# Nanobody edits at a helix and strand of a DUF5615 domain

The nanobody covers a surface formed mainly by a helix, a loop and a strand near the C-terminal end of its target, a bacterial DUF5615 domain-containing protein. The strand offers backbone groups for hydrogen bonding, and beside it lies a mix of hydrophobic and polar side chains.

Target sequence: MRLLFDHNMSPRLVRSLSDLYPDSSHVSLVGLATADDRTVWQYAQTHDYIIVTKDSDFSDINVLLGFPPKTLWLRLGNCTTGDIERALRNGHMAITNFAADPTIGTLELFE

Starting nanobody: QVQLVETGGGLVQPGGSLRLSCTASGFTFSDYSMNWVRQAPGKGLEWLSGIYDNGKIRSYADSVKGRFTISRDNAKNTLYLQMNSLQPDDTAVYFCARSYPNPYVFGLENIDYWGQGTQVTVSS

Folding the sequences together gives this model.
Amino acid sequence: MRLLFDHNMSPRLVRSLSDLYPDSSHVSLVGLATADDRTVWQYAQTHDYIIVTKDSDFSDINVLLGFPPKTLWLRLGNCTTGDIERALRNGHMAITNFAADPTIGTLELFE
Amino acid sequence: QVQLVETGGGLVQPGGSLRLSCTASGFTFSDYSMNWVRQAPGKGLEWLSGIYDNGKIRSYADSVKGRFTISRDNAKNTLYLQMNSLQPDDTAVYFCARSYPNPYVFGLENIDYWGQGTQVTVSS
């Protein structure tokens, strides 16, 4: 599985998490830094990414349009890039099972 | 002996809200992921939501996303389901259910114990 980080997270997460989430990317690294959410959604679908986001917009798109792509919704409150990295590391087993589950399209991570 | 007892069901008008509670006994509640499942009249079981043992990872079926909120209070051995914007299609028996053996998997295939269920009826 591979992650696509939304524009409101640091692209450094791609490198810092490459041991657990190889082939992940960031919207700025795939030419989508200013793209609307529907374009990002379509890109993630076509290229087999799980979208990582801090807001509800992609979860709302999944209700309307289904999955794939799946959405990993970070509900960590006021958090640093390091907090995001730690949450994704600690949740790696859960996220791996989520990625493989054909019946669940959104996973929510809380602090 | 494992027991799961649901409360908080009842009759509500469309657009209304209910909060379901499930009190657990006979096991260490904080070691288990928990689920809500419903069964509408004449229908099969529908998994609605799951929550990890520590409460930090949660997921919802598309049919209830944005309207229902799962939570737990491990100090009180209680699982909750806050249900908002209820519609007639939400009419069902609602079950509290324990996940085992895989703490990283939600859904019907990973449930070992079920509550008796509580009836929720949404009707004008």

Residues are numbered sequentially along each chain, not by an antibody scheme. At the start, the binder's CDR2 runs along target strand residues T106 to F110, while CDR3 meets target M93, A94 and N97 in the helix and I104 in the loop. All structures and effects described here are computed by a model, not measured.

## 1. Y104E

Binder Y104, in CDR3, lies against target M93, A94 and N97, and its backbone hydrogen-bonds to N97. Replacing it with glutamate gives a predicted gain, and the variant becomes the working design.

E104 only grazes N97, but binder I57 now reaches target A94 and binder F106 reaches target L107. Removing the bulky ring may let these other residues settle closer.

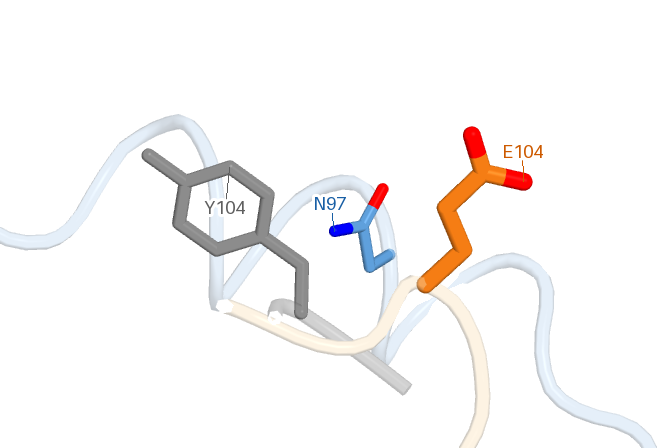
Y104E near target N97, with the old binder laid onto the new pose, the old side chain gray, the new one orange and the target blue. Each close-up shows one of several predicted models, with close polar atoms joined by dashes; only those that persist from model to model count as bonds in the text.

## 2. V105A

This edit trims binder V105, a CDR3 residue that rests on target D101 in the working design. The variant is far less likely to bind, by the model, and is set aside. It has no reliable pose from which to read contacts. In this sequence context, the valine's two methyl groups may help seat CDR3.

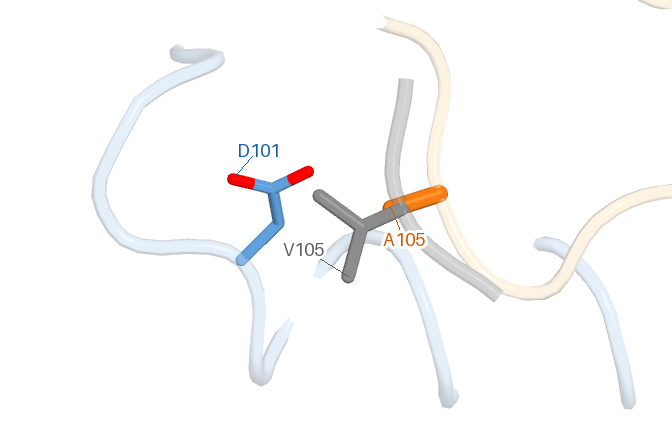
V105A beside target D101.

## 3. F106L

Leucine replaces binder F106, whose ring extends from CDR3 to target I104 and L107. The prediction is essentially unchanged, and the working design keeps phenylalanine.

L106 makes only glancing contact with target D101 and I104. Binder V105 picks up target N97, while binder I57 leaves target A94. A smaller hydrophobic residue seems tolerable here, perhaps because nearby contacts adjust.

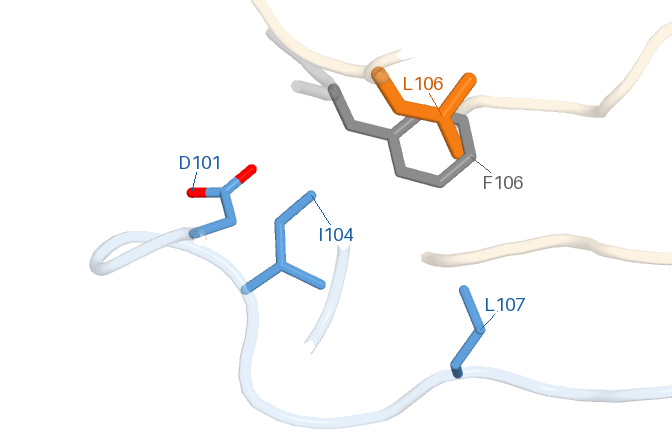
F106L with target D101, I104 and L107.

## 4. R58L/P103A/F106K

Binder R58 pairs its backbone with that of target E108 and leans on target F110. Binder P103 brushes target N97, and F106 covers target I104 and L107. Changing all three brings a large predicted loss.

The model cannot place the variant with confidence. A charged lysine would plausibly suit the two aliphatic target side chains poorly, but its effect cannot be separated from the others.

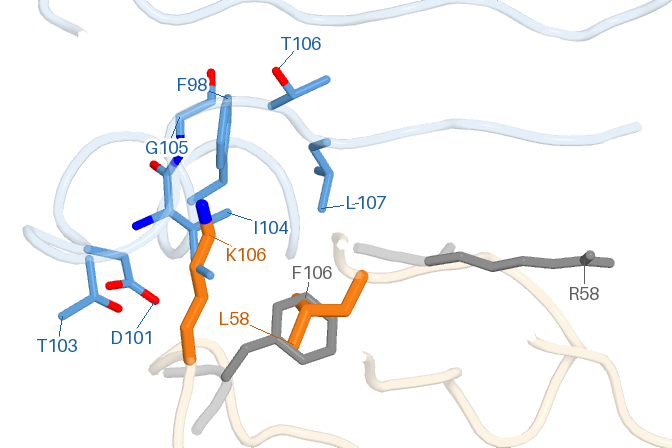
F106K and R58L, laid onto the earlier design's pose, with target residues including F98, D101, I104 and L107.

## 5. Y52H/R58V/F106Q

In CDR2, binder Y52 contacts target A94, and R58 lies along target E108 and F110. In CDR3, F106 meets target I104 and L107. By the model, this variant is much less likely to bind, and its pose is uncertain. The edits shrink side chains facing the helix, strand and loop at once, which may remove too much packing.

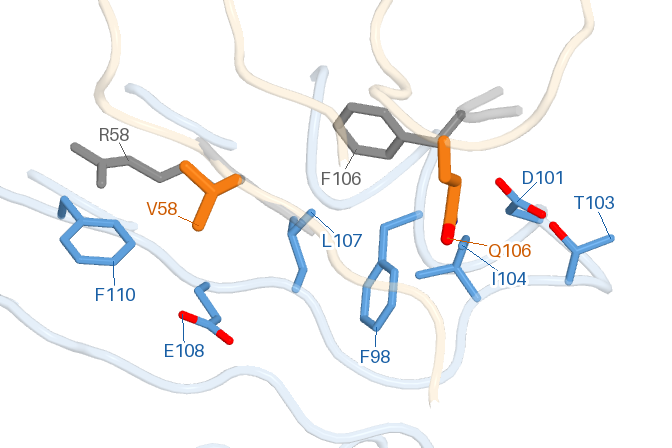
R58V and F106Q, overlaid on the earlier design's pose, with target residues including I104, L107, E108 and F110.

## 6. Y52F

This edit removes only the hydroxyl from binder Y52, the ring next to target A94. A large predicted loss follows, and the working design retains tyrosine. No dependable pose emerges. The earlier contacts do not explain the result, since the hydroxyl shows no hydrogen bond to the target.

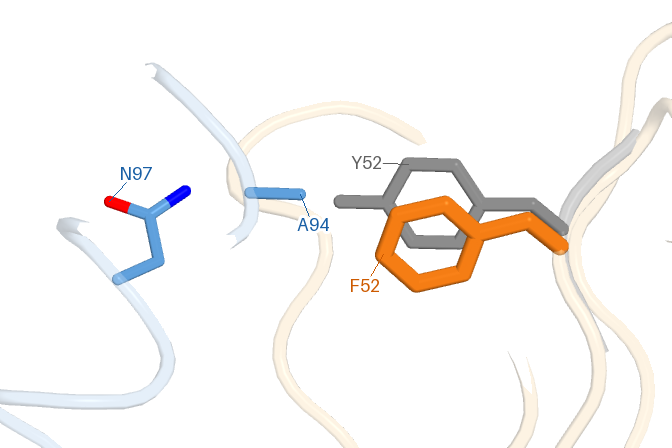
Y52F near target A94 and N97.

## 7. Y52V/K56Y/E104Q

Binder Y52 sits against target A94, and E104 lightly touches target N97. Binder K56 shares a backbone hydrogen bond with target F110 and contacts E111. The model rates the variant far less likely to bind and leaves its placement unresolved. Losing the ring at 52, or the positive charge near acidic E111, could contribute, although neither is isolated here.

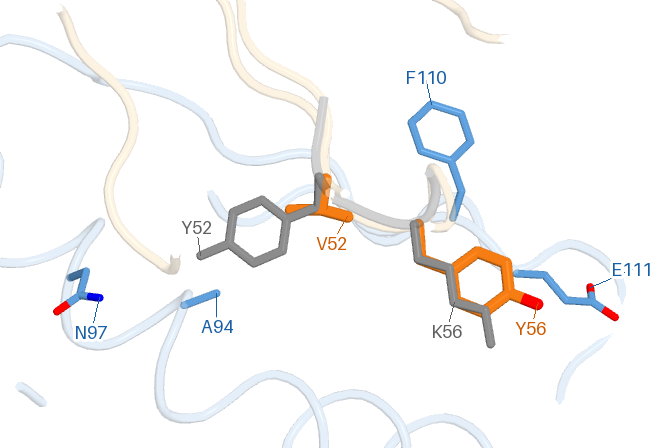
K56Y and Y52V with target A94, N97, F110 and E111.

## 8. R58P/S59G/F106Y

Binder R58 and S59 hydrogen-bond to the target backbone at E108 and T106, respectively, while F106 rests on target I104 and L107. The outcome is a large predicted loss, with no trustworthy pose.

Proline lacks the backbone NH used in strand pairing, and glycine adds flexibility, so together they may disrupt CDR2. The added hydroxyl at 106 could also play a part.

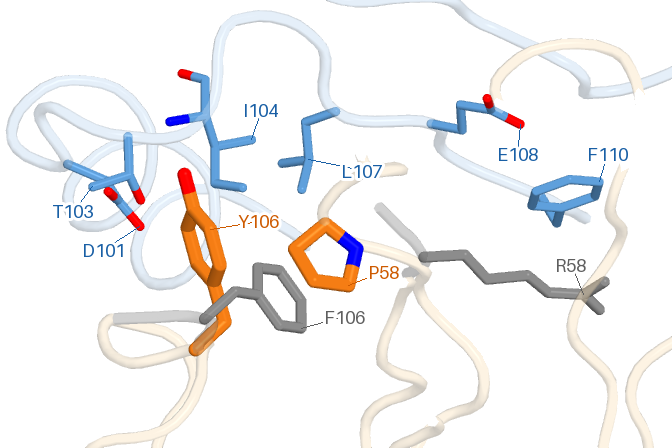
F106Y and R58P, placed on the earlier design's pose, with target residues including I104, L107, E108 and F110.

## 9. P103T

Threonine replaces binder P103, a CDR3 residue in marginal contact with target N97. The variant is less likely to bind, by the model, so proline stays.

T103 holds no consistent contact with the target. Binder E104 and V105 gain contacts with target M93 and N97, but binder I57 loses A94 and F106 loses L107. Proline's rigid ring may matter mainly by shaping the loop and positioning its neighbors.

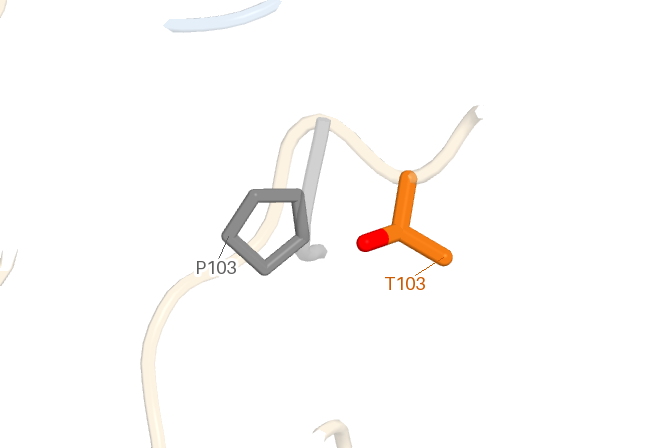
P103T, with no target residue close enough to be drawn.

## 10. R58I/E104L/F106R

Binder R58 engages target E108 and F110, E104 skims target N97, and F106 lies over target I104 and L107. These edits together produce a large predicted loss, and the model finds no convincing arrangement for the complex. Arginine at 106 would bring a charge to a hydrophobic patch, one possible cause among the three changes.

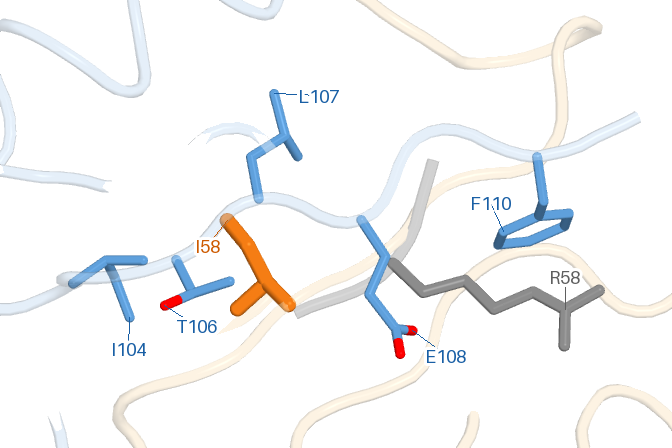
R58I with target I104, T106, L107, E108 and F110.

## 11. S33N/Y52F/V105A

Binder S33, in CDR1, has no stable contact with the target. Binder Y52 touches target A94, and V105 touches target D101. By the model, the variant is far more likely to bind, and all three edits join Y104E in the working design.

N33 also lacks a stable target contact, F52 stays on A94, and A105 lies against target N97. Binder E104 now fits against target M93 and A94, hydrogen-bonding to the A94 backbone and, through its own backbone, to N97. In the framework, binder D62 gains target F67.

Y52F and V105A each give a large predicted loss alone, so their effects depend on context. N33 may reshape the binder's loops so that the smaller side chains fit, or those two edits may compensate for each other. No variant separates these possibilities.

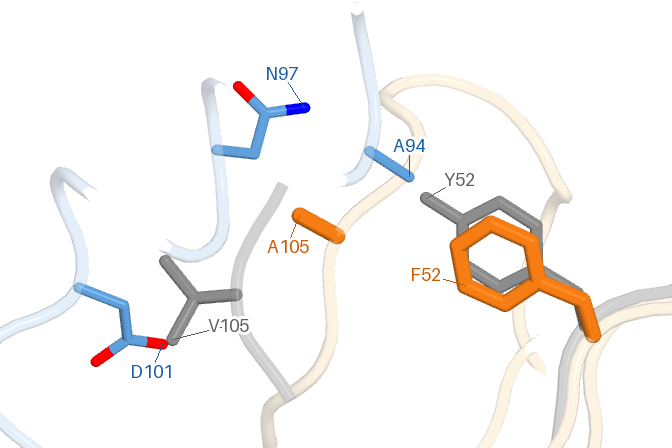
Y52F and V105A with target A94, N97 and D101.

## 12. G55N

This edit adds a side chain at binder G55, a CDR2 residue just within reach of target F110. The predicted loss is large, and glycine is kept.

N55 touches F110 just as lightly, so the contacts offer no explanation. Glycine may permit a backbone turn that asparagine adopts less readily here.

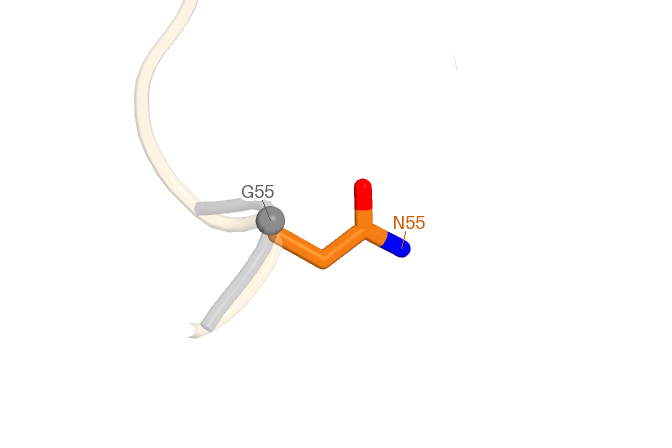
G55N, with no target residue near enough to appear.

## 13. E104M

Binder E104 lies against target M93 and A94 and hydrogen-bonds to A94 and N97. With methionine in its place, the model finds binding less likely.

M104 keeps the M93 contact and the bond from its own backbone to N97, but loses both the packing and the hydrogen bond with A94. A side chain of similar length apparently cannot stand in for glutamate's polar end.

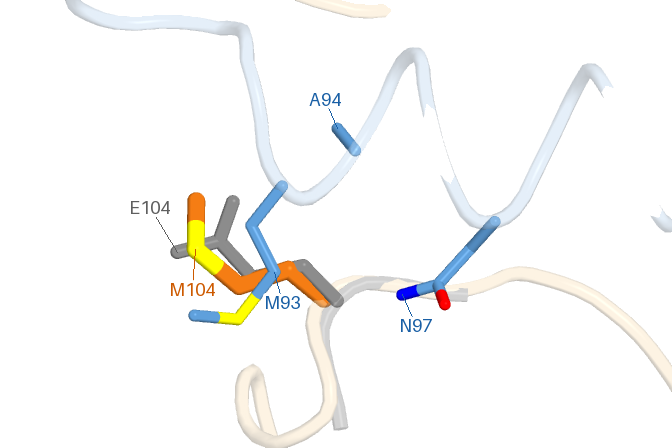
E104M beside target M93, A94 and N97.

## 14. F52L/S59L/A105T

Binder F52 and A105 meet the target helix at A94 and N97, and S59 hydrogen-bonds to the backbone of target T106. This variant shows a large predicted loss.

L52 scarcely reaches A94, while T105 remains on N97. L59 gives up the hydrogen bond and contacts target F98, I104 and L107, as binder F106 loses I104 and L107. The leucine at 59 may crowd F106 off that patch, though the loss cannot be assigned to one edit.

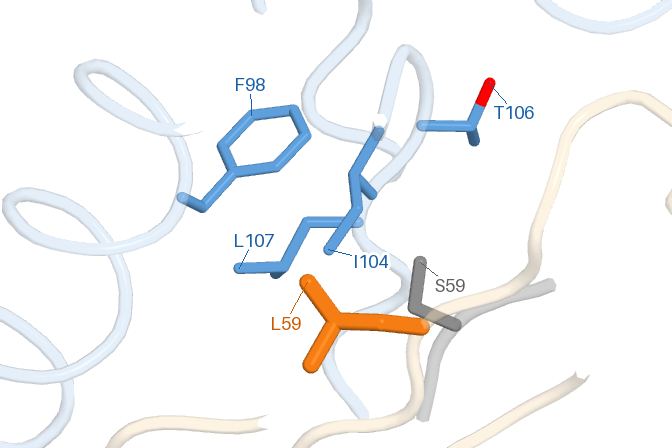
S59L with target F98, I104, T106 and L107.

## 15. I57L/S59D/F106W

Binder I57 nestles against target L107 and L109, S59 bonds to the target T106 backbone, and F106 contacts target I104 and L107. Binding becomes much less likely, by the model, and no pose is well supported. A differently branched residue, a new charge and a larger ring all arrive around one hydrophobic patch, and any of them might spoil the fit.

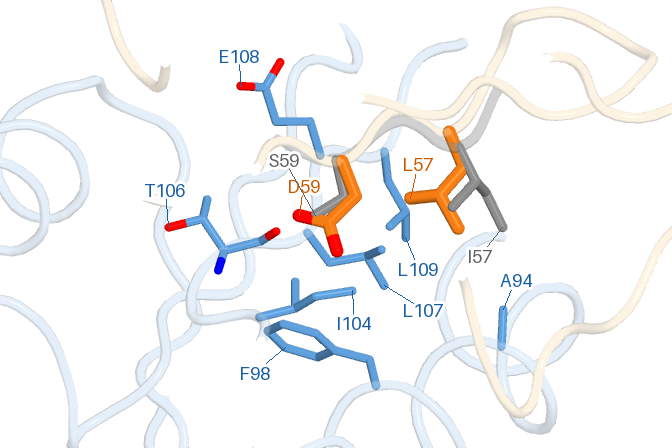
I57L and S59D, laid onto the earlier design's pose, with target residues including I104, T106, L107 and L109.

## 16. E104N

Asparagine, shorter and neutral, replaces binder E104 where it meets target M93, A94 and N97. The result is a predicted loss, and the working design keeps glutamate.

Like methionine, N104 retains the M93 contact and the backbone bond to N97 but loses A94. Binder K65 also loses a hydrogen bond to target N62. Polarity alone seems insufficient, suggesting that glutamate's reach and charge together suit this site.

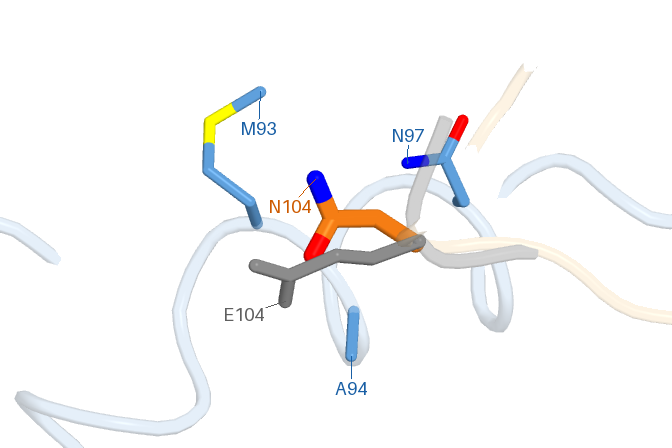
E104N beside target M93, A94 and N97.

## 17. K56D/S59Y/F106D

Binder K56 and S59 hydrogen-bond to the target backbone at F110 and T106, and F106 sits on target I104 and L107. The model predicts a large loss and cannot settle on a pose. Possible causes include aspartate near the acidic target E111, tyrosine crowding the strand, and a second aspartate facing hydrophobic side chains.

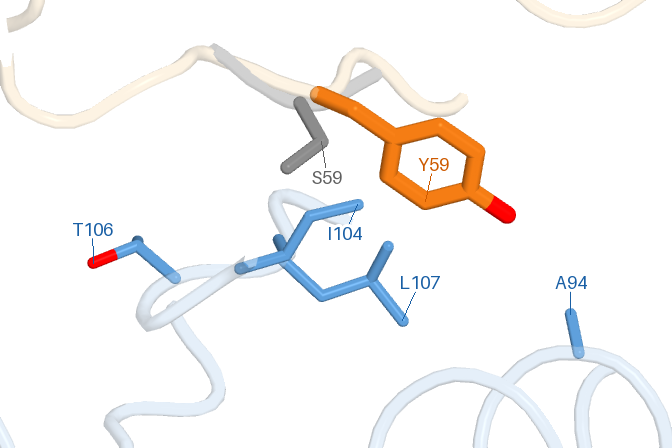
S59Y, overlaid on the earlier design's pose, with target A94, I104, T106 and L107.

## The final design and what the target favors

The best design is variant 11, which carries S33N/Y52F/Y104E/V105A. By the model, it is far more likely to bind than the starting nanobody, and its interface is predicted with confidence.

Final nanobody: QVQLVETGGGLVQPGGSLRLSCTASGFTFSDYNMNWVRQAPGKGLEWLSGIFDNGKIRSYADSVKGRFTISRDNAKNTLYLQMNSLQPDDTAVYFCARSYPNPEAFGLENIDYWGQGTQVTVSS

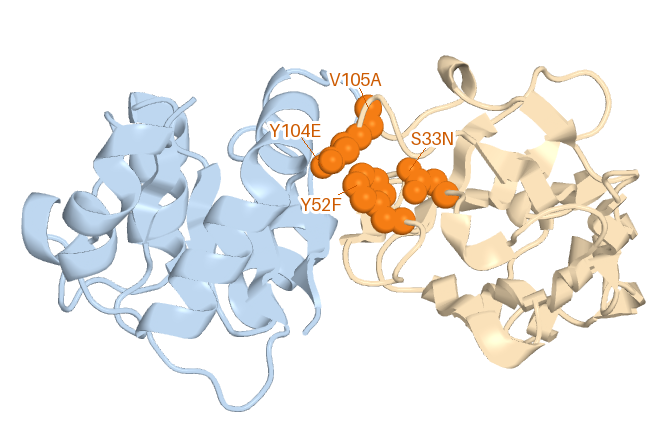
The whole final complex, with the target pale blue, the binder pale orange and side chains that differ from the start as orange spheres.

Along the target strand, the predictions favor a CDR2 that pairs backbone to backbone, through binder K56 and R58 with target F110 and E108. Hydrophobic I57 meets target L107 and L109, and small, polar S59 bonds to target T106. These binder positions are edited only in combination, so their side-chain preferences remain tentative. Framework residues W47, D62 and K65 extend the interface.

At target I104 and L107, the predictions favor a hydrophobic residue at binder position 106, with phenylalanine and leucine about equal where compared. At the helix, they favor glutamate at 104 over tyrosine, methionine or asparagine, along with N33, F52 and A105 taken as a set.

The predictions argue against introducing Y52F or V105A alone, and against the edits at binder G55 and P103, residues that probably shape their loops despite little target contact. With less certainty, they also disfavor charged or polar residues at binder position 106, bulky ones at 59, and proline within the paired stretch of CDR2.